An arginine on a β-strand of the target meets two side chains of the starting binder, one acidic and one aromatic. The target is an Activator of Hsp90 ATPase homologue 1/2-like C-terminal domain-containing protein from Actinomycetes, and the binder is a helical miniprotein of 74 residues.

Target: MSETGKSHEVSKQVGRTKGAGWQIGVSKTIDRPVEEVWDFVTSPAGVAIWLGEGVTVLTAKGTGYQTTDGTHGELRSYRDLDRIRLTWQPPDWSHDTTLQLAVSPTGSGRARLVMHQERLADATEREQQRRHWQGVVTALAAAITAD

Starting binder: DELDKYKMTPKTKRRLEKLYKENIDAVLEEAGDDDDLIFNLMYNVLIAEGYEPNFAPHYVIYLLRKLRGEIPSQ

Predicted structure:
Amino acid sequence: MSETGKSHEVSKQVGRTKGAGWQIGVSKTIDRPVEEVWDFVTSPAGVAIWLGEGVTVLTAKGTGYQTTDGTHGELRSYRDLDRIRLTWQPPDWSHDTTLQLAVSPTGSGRARLVMHQERLADATEREQQRRHWQGVVTALAAAITAD
Amino acid sequence: DELDKYKMTPKTKRRLEKLYKENIDAVLEEAGDDDDLIFNLMYNVLIAEGYEPNFAPHYVIYLLRKLRGEIPSQ
């Protein structure tokens, strides 16, 4: 039970931005090209990891979705080989958020996968979601690089 | 020039360099040599300053490579 106090201040201090409410981003570098990462994250297996089961088509703006677990929302934009942006509200929440998945090249045939979330309610929810999405990007990276 | 598509004016560069100098010691104290965590912490500093998620990764790459000579290639 130590109260050193300094080592977590950057991760706790950031989070609120002008006009967008509380936000968080997590990312991971994946040793695969953008096309391979994108193909997986848009496949049924990939979507099941980051969004949930029961979701089929996410390419037409305005398309609503609902997972078998009750997470729901609406597609806001889709740019092939680049990013997907949608609203995201899990069951039992009283509000939605905006979620973006993006993939970009990062050199040497590798890609960076970023999950970004906006309109979180407060610092507590932001930290809970940071841990959740970090787990998601880790799971996606592991699945993409599995034999 | 590839920097032009990210609106890297001299004013923007000075602002980004200031944010880097203000935060990088704390970022490294928390992250150590974990390149993904270094990137994530700097990314979220920029988000907190109001930079857009579409541009912020490129700004972080710029800062980390230019000012420290280090590479998270991410």
């Amino acid at each position: 039970m130590s109260e050193t106090g300094k080592s977590h201040e950057v991760s706790k201090q950031v989070g609120r931005t002008k006009g967008a409410g509380w936000q968080i981003g997590v990312s991971k570098t994946i040793d695969r090209p953008v096309e391979e990462v994108w193909d997986f994250v848009t496949s049924p297996a990939g979507v099941a990891i980051w969004l949930g089961e029961g979701v089929t088509v996410l390419t037409a703006k305005g398309t609503g979705y609902q997972t078998t677990d009750g997470t729901h929302g609406e597609l806001r934009s889709y740019r092939d080989l680049d990013r997907i942006r949608l609203t995201w509200q899990p069951p039992d929440w009283s509000h939605d958020t905006t979620l973006q998945l993006a993939v970009s090249p990062t050199g040497s045939g590798r890609a960076r996968l970023v999950m970004h979330q906006e309109r979180l309610a407060d610092a507590t929810e932001r930290e809970q979601q940071r841990r959740h999405w970090q787990g998601v990007v880790t799971a996606l990276a592991a699945a993409i690089t599995a034999d | 020039d590839e920097l032009d598509k990210y609106k890297m004016t001299p004013k923007t560069k000075r602002r980004l360099e200031k944010l880097y100098k203000e935060n990088i010691d704390a970022v490294l104290e928390e992250a150590g040599d974990d390149d993904d965590l270094i990137f994530n912490l700097m990314y979220n500093v920029l988000i907190a300053e109001g930079y857009e998620p579409n541009f912020a990764p490129h700004y972080v790459i710029y800062l980390l490579r230019k000012l420290r000579g280090e590479i998270p290639s991410q």

All structures and binding outcomes here are computed rather than measured. Each mutant is made from the running best, initially the starting binder.

Binder E29, on helix 2, grazes target S7. Is E29Y predicted to bind more strongly than the running best? No, about equally. The tyrosine finds no lasting partner, and despite new contacts elsewhere with target V114 and T106, it is not kept.

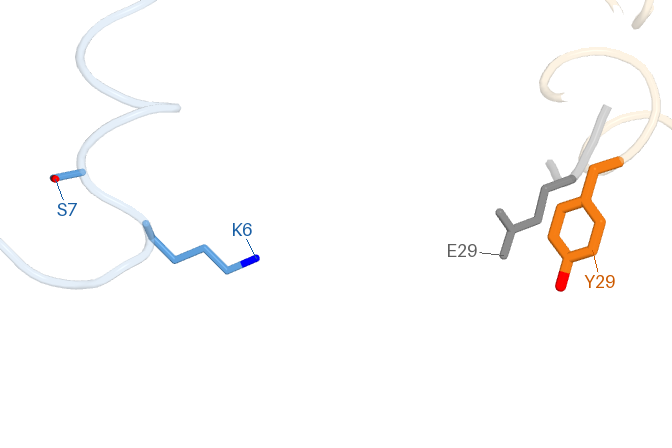
E29Y near target K6 and S7, with the old side chain gray, the new one orange and target residues blue. Here and below, any dashes link polar atoms that lie close in one sampled model; a bond that most other predictions lack is treated as absent in the text.

Binder A48, on helix 3, brushes target residues V14 to T17. Is A48Y predicted to be the better binder? No, comparable. The ring rests against target R16, but this loop contact appears to add little.

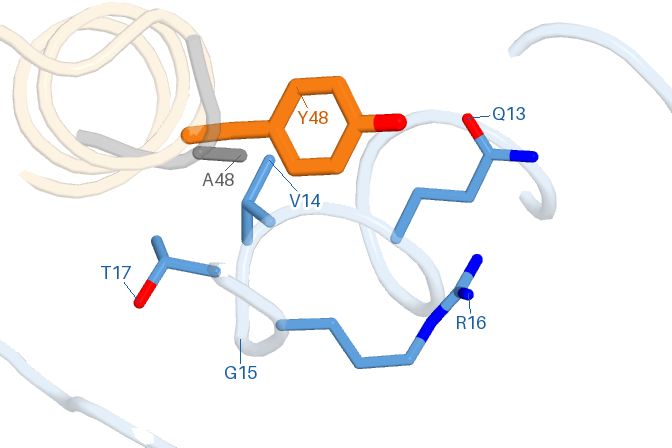
A48Y beside target residues Q13 to T17.

On binder helix 2, A26 skims target V10, as E29 does S7. Is predicted binding stronger or weaker with A26E and E29K? Neither; about equal. Both new side chains lack steady contacts, the binder shifts, and its E30 loses a hydrogen bond to target S11.

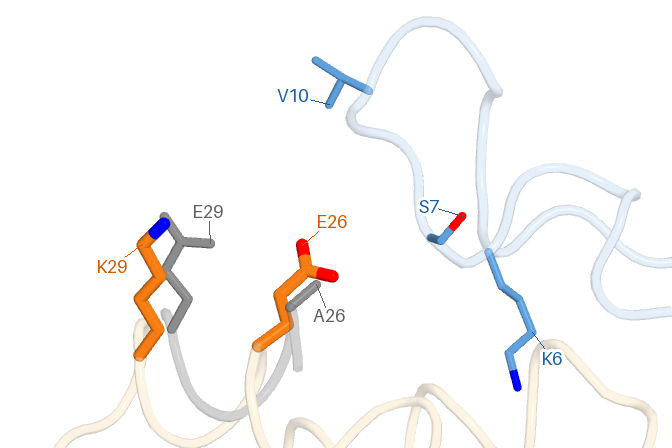
A26E and E29K near target K6, S7 and V10.

Binder F39, on helix 3, lies against target R112, the arginine introduced above. What's the verdict on F39L? Unfavorable, with weaker predicted binding. The mutant has no reliable placement on the target. Leucine is still hydrophobic, so the flat ring, which can stack with arginine, probably matters.

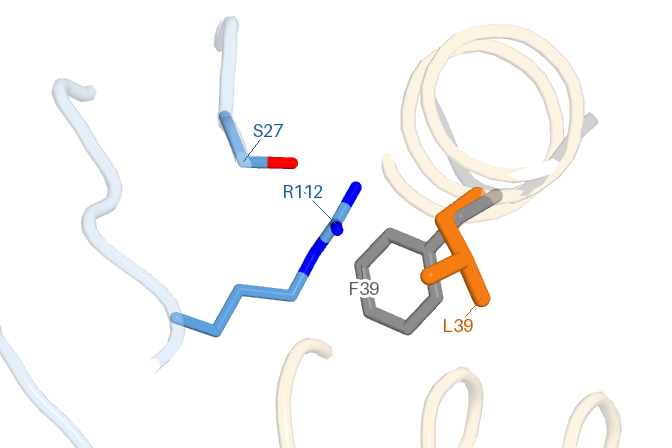
F39L with target S27 and R112.

Binder D36, on helix 3, forms salt bridges with target K28 and R112 and a hydrogen bond with T29. Is D36K predicted to bind more strongly? No, far more weakly. No convincing bound arrangement emerges, likely because lysine removes both bridges and brings a positive charge between two others.

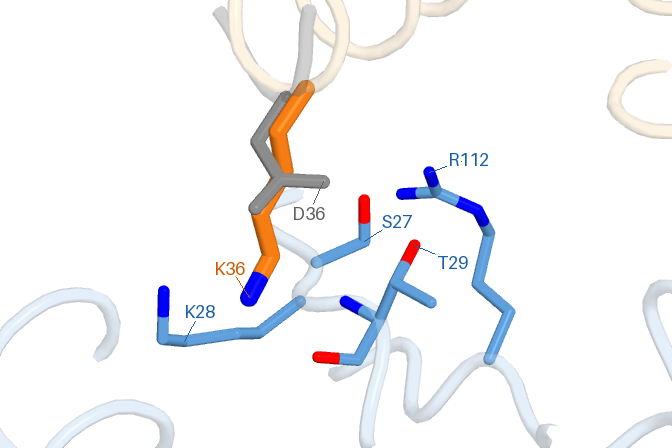
D36K laid onto the earlier pose, with target K28, T29 and R112.

Binder Y6, on helix 1, has no steady target contact, while N40, on helix 3, touches target V26 and hydrogen-bonds to the backbone and side chain of S27. Is Y6F with N40D predicted to be the better binder? Yes, and it becomes the running best.

D40 keeps those contacts and adds packing against S27, while F6 stays uninvolved. Binder E29, Y43 and I61 gain contacts with target E3, V114 and T106, respectively. Another acid plausibly suits this basic neighborhood, but neither substitution is tested alone, so the credit cannot be assigned.

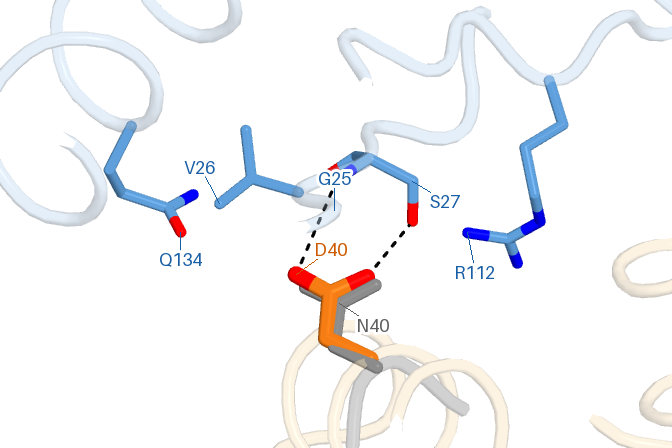
N40D with target V26, S27 and R112.

Binder E2 touches target P105, and D40 holds V26 and S27. Is predicted binding stronger or weaker with E2Y and D40W? Far weaker. The binder can no longer be placed with confidence. Tryptophan may be too bulky for a spot where asparagine and aspartate both hydrogen-bond, though E2Y could contribute.

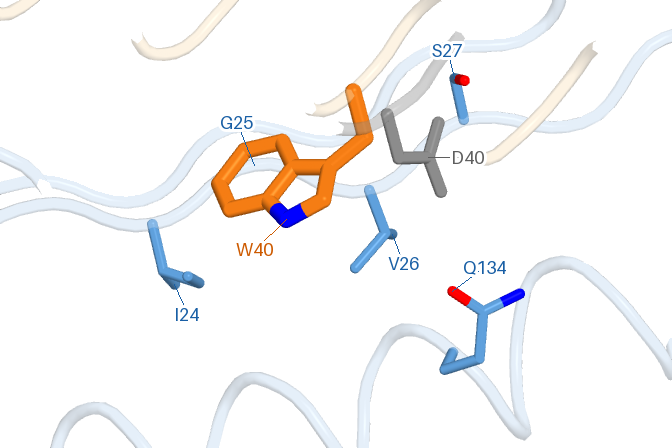
D40W beside target residues I24 to S27 and Q134.

Binder E2 again starts against target P105, and D36 against K28, T29 and R112. What's the verdict on E2D with D36Y? Unfavorable: predicted binding weakens. The binder sits differently, with D2 free and Y36 against target T29, T106 and S108. The lost salt bridges are a likely cause, although the two substitutions are not separated.

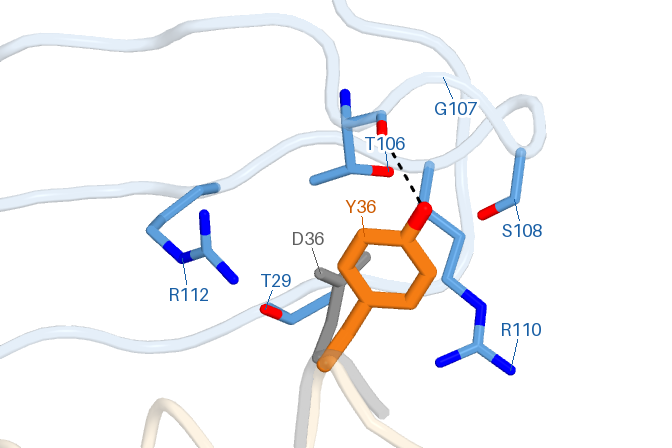
D36Y with target T29, T106, S108 and R112, the old binder laid onto the new pose.

In the running best, binder E29 lies against target E3. Is E29K alone predicted to bind more strongly? Yes, and it is carried forward. K29 has no stable partner, but neighboring E30 now hydrogen-bonds to the target's V10 backbone and touches E9, despite their like charges.

Relieving repulsion from E3 may explain the gain. The starting binder lacks that contact, which could be why E29Y and the A26E and E29K pair make little difference there.

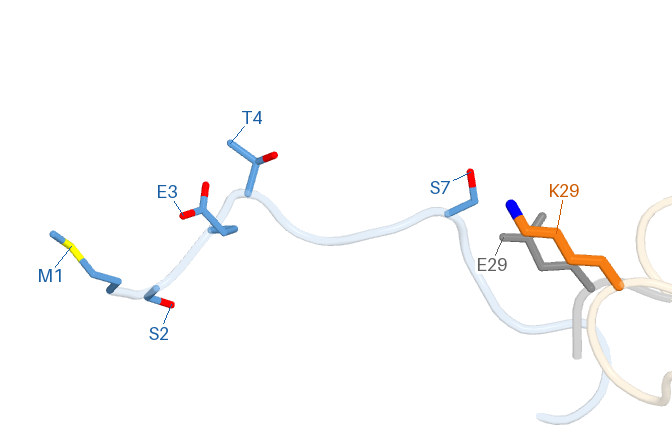
E29K near target residues M1 to T4 and S7.

Binder F39 now rests on both S27 and R112 of the target. Is F39E predicted to be the better binder? No, far worse. No dependable pose remains. An acid might seem a natural partner for arginine, but this result and F39L together suggest that the position needs a broad aromatic face.

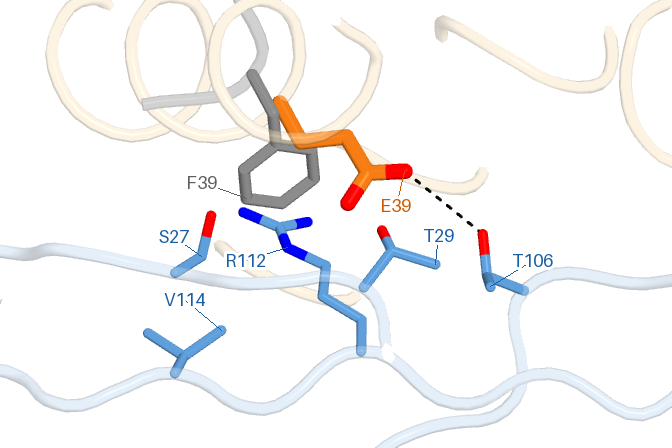
F39E with target S27, R112 and V114.

Binder P57, on helix 4, sits against target V114. Is predicted binding stronger or weaker with P57R? Far stronger, making this the running best. The arginine keeps the V114 contact and adds a salt bridge to target D82, a hydrogen bond to S104 and packing against A102. Binder F39 also gains target V114, and I61 gains R112.

A long side chain with a charged tip can cover the sheet's nonpolar residues and still reach polar partners, which apparently outweighs the like charge of nearby target R83.

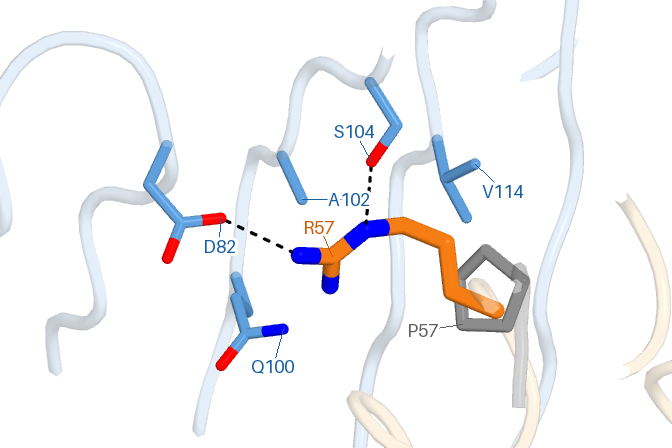
P57R with target D82, A102, S104 and V114.

Binder N54, on helix 4, touches target R83 and hydrogen-bonds to Q100. What's the verdict on N54Q? Neutral, with predicted binding essentially unchanged. The longer amide makes the same contacts, so either length seems to fit, and N54 stays.

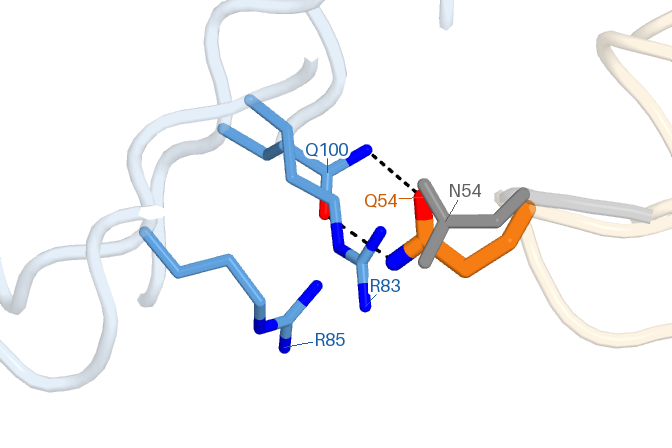
N54Q with target R83, R85 and Q100.

On binder helix 3, D35 just reaches target R112, and V45 leans on V14. Is D35E with V45L predicted to bind more strongly? No, about equally. E35 forms a salt bridge with target R110, but L45 loses V14. Binder I61 leaves target T106, while binder R68 hydrogen-bonds to that residue's backbone, close to the like-charged R110. Gains and losses may cancel, and neither substitution is kept.

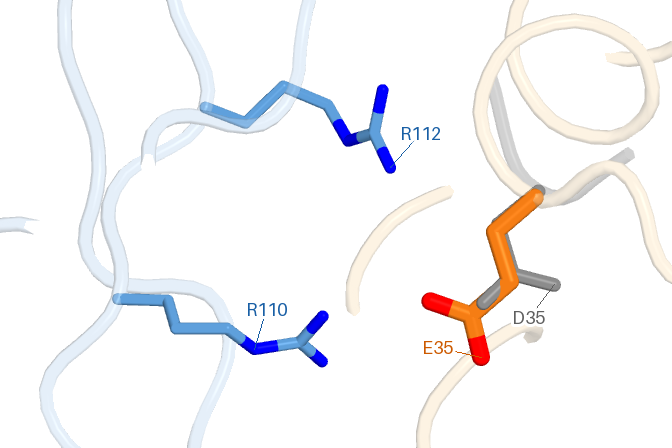
D35E with target R110 and R112.

Binder E30 now only grazes target H8 and S11, while D36 holds K28, T29 and R112. Is E30P with D36A predicted to be the better binder? No, far worse. The binder's placement becomes uncertain. Alanine cannot make the salt bridges, consistent with the other D36 mutants, but proline could also disrupt helix 2.

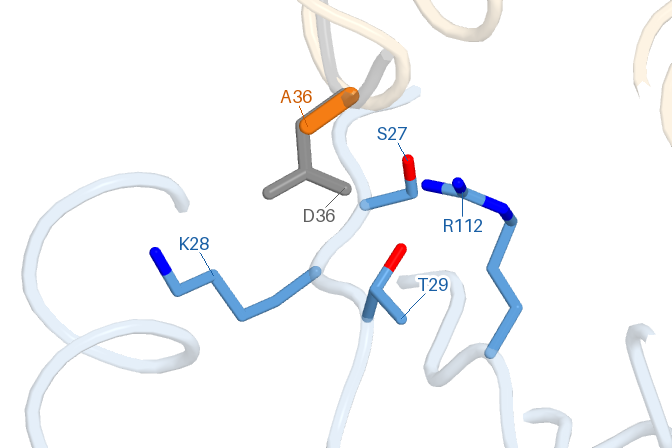
D36A laid onto the earlier pose, with target K28, T29 and R112.

Binder N44, on helix 3, hydrogen-bonds to the target's G25 backbone, and R57 spans D82, A102, S104 and V114. Is predicted binding stronger or weaker with N44S and R57Q? Far weaker. In a different pose, S44 hydrogen-bonds to target H116, and Q57 to R112 and the P105 backbone. Losing the arginine's contacts probably hurts, given P57R, though N44S may share the blame.

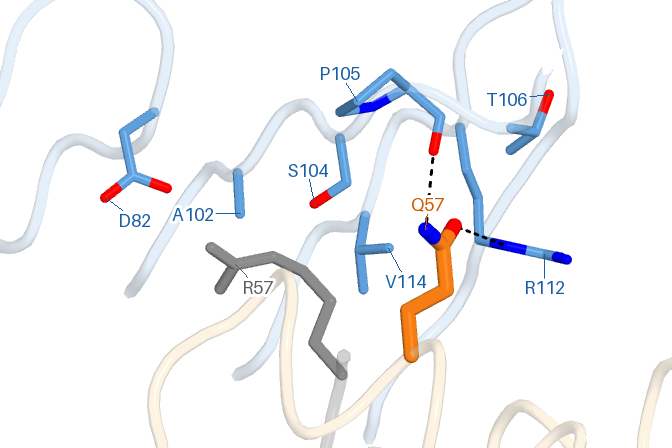
R57Q with target D82, S104, P105 and R112.

Binder E30 still skirts target H8 and S11, and N44 still holds G25. What's the verdict on E30R with N44Q? Neutral: predicted binding is about the same. The binder shifts, R30 finds no steady partner, and Q44 hydrogen-bonds to target R126, perhaps making up for the lost backbone bond. The running best stands.

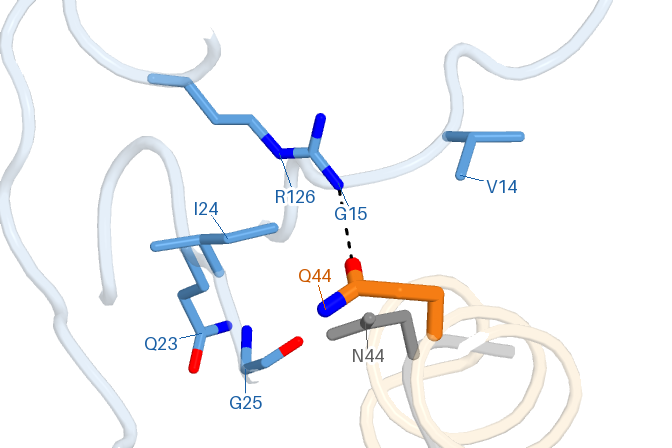
N44Q with target Q23, G25 and R126.

The best design overall carries Y6F, E29K, N40D and P57R, and is predicted to bind far better than the start, with a confidently modelled interface.

Final binder: DELDKFKMTPKTKRRLEKLYKENIDAVLKEAGDDDDLIFDLMYNVLIAEGYEPNFARHYVIYLLRKLRGEIPSQ

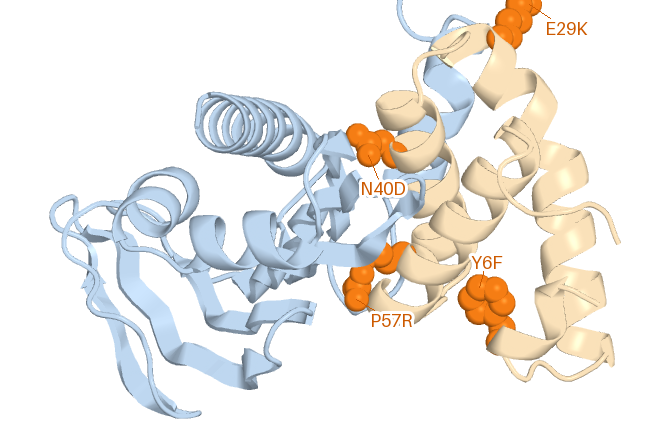
The final complex, with the target pale blue, the binder pale orange and the substituted side chains as orange spheres.

The predictions favor a binder that lays helices 3 and 4 across the target's sheet. On helix 3, that means an aspartate at 36 for target K28, T29 and R112, an aromatic ring at 39 against R112, and a small hydrogen-bonding side chain at 40 for S27. Binder Y43 and I47 cover target H116, though neither is varied. On helix 4, arginine at 57 is strongly favored, crossing target V114 and A102 to reach D82. Either amide seems acceptable at binder positions 44 and 54, and lysine is preferred to glutamate at 29 when target E3 is close.

The predictions argue against removing the acid at 36, replacing the ring at 39 and, less certainly, adding bulk at 40 or shortening 57. Extra contacts with target R16 or R110 bring no clear predicted gain in the mutants that make them.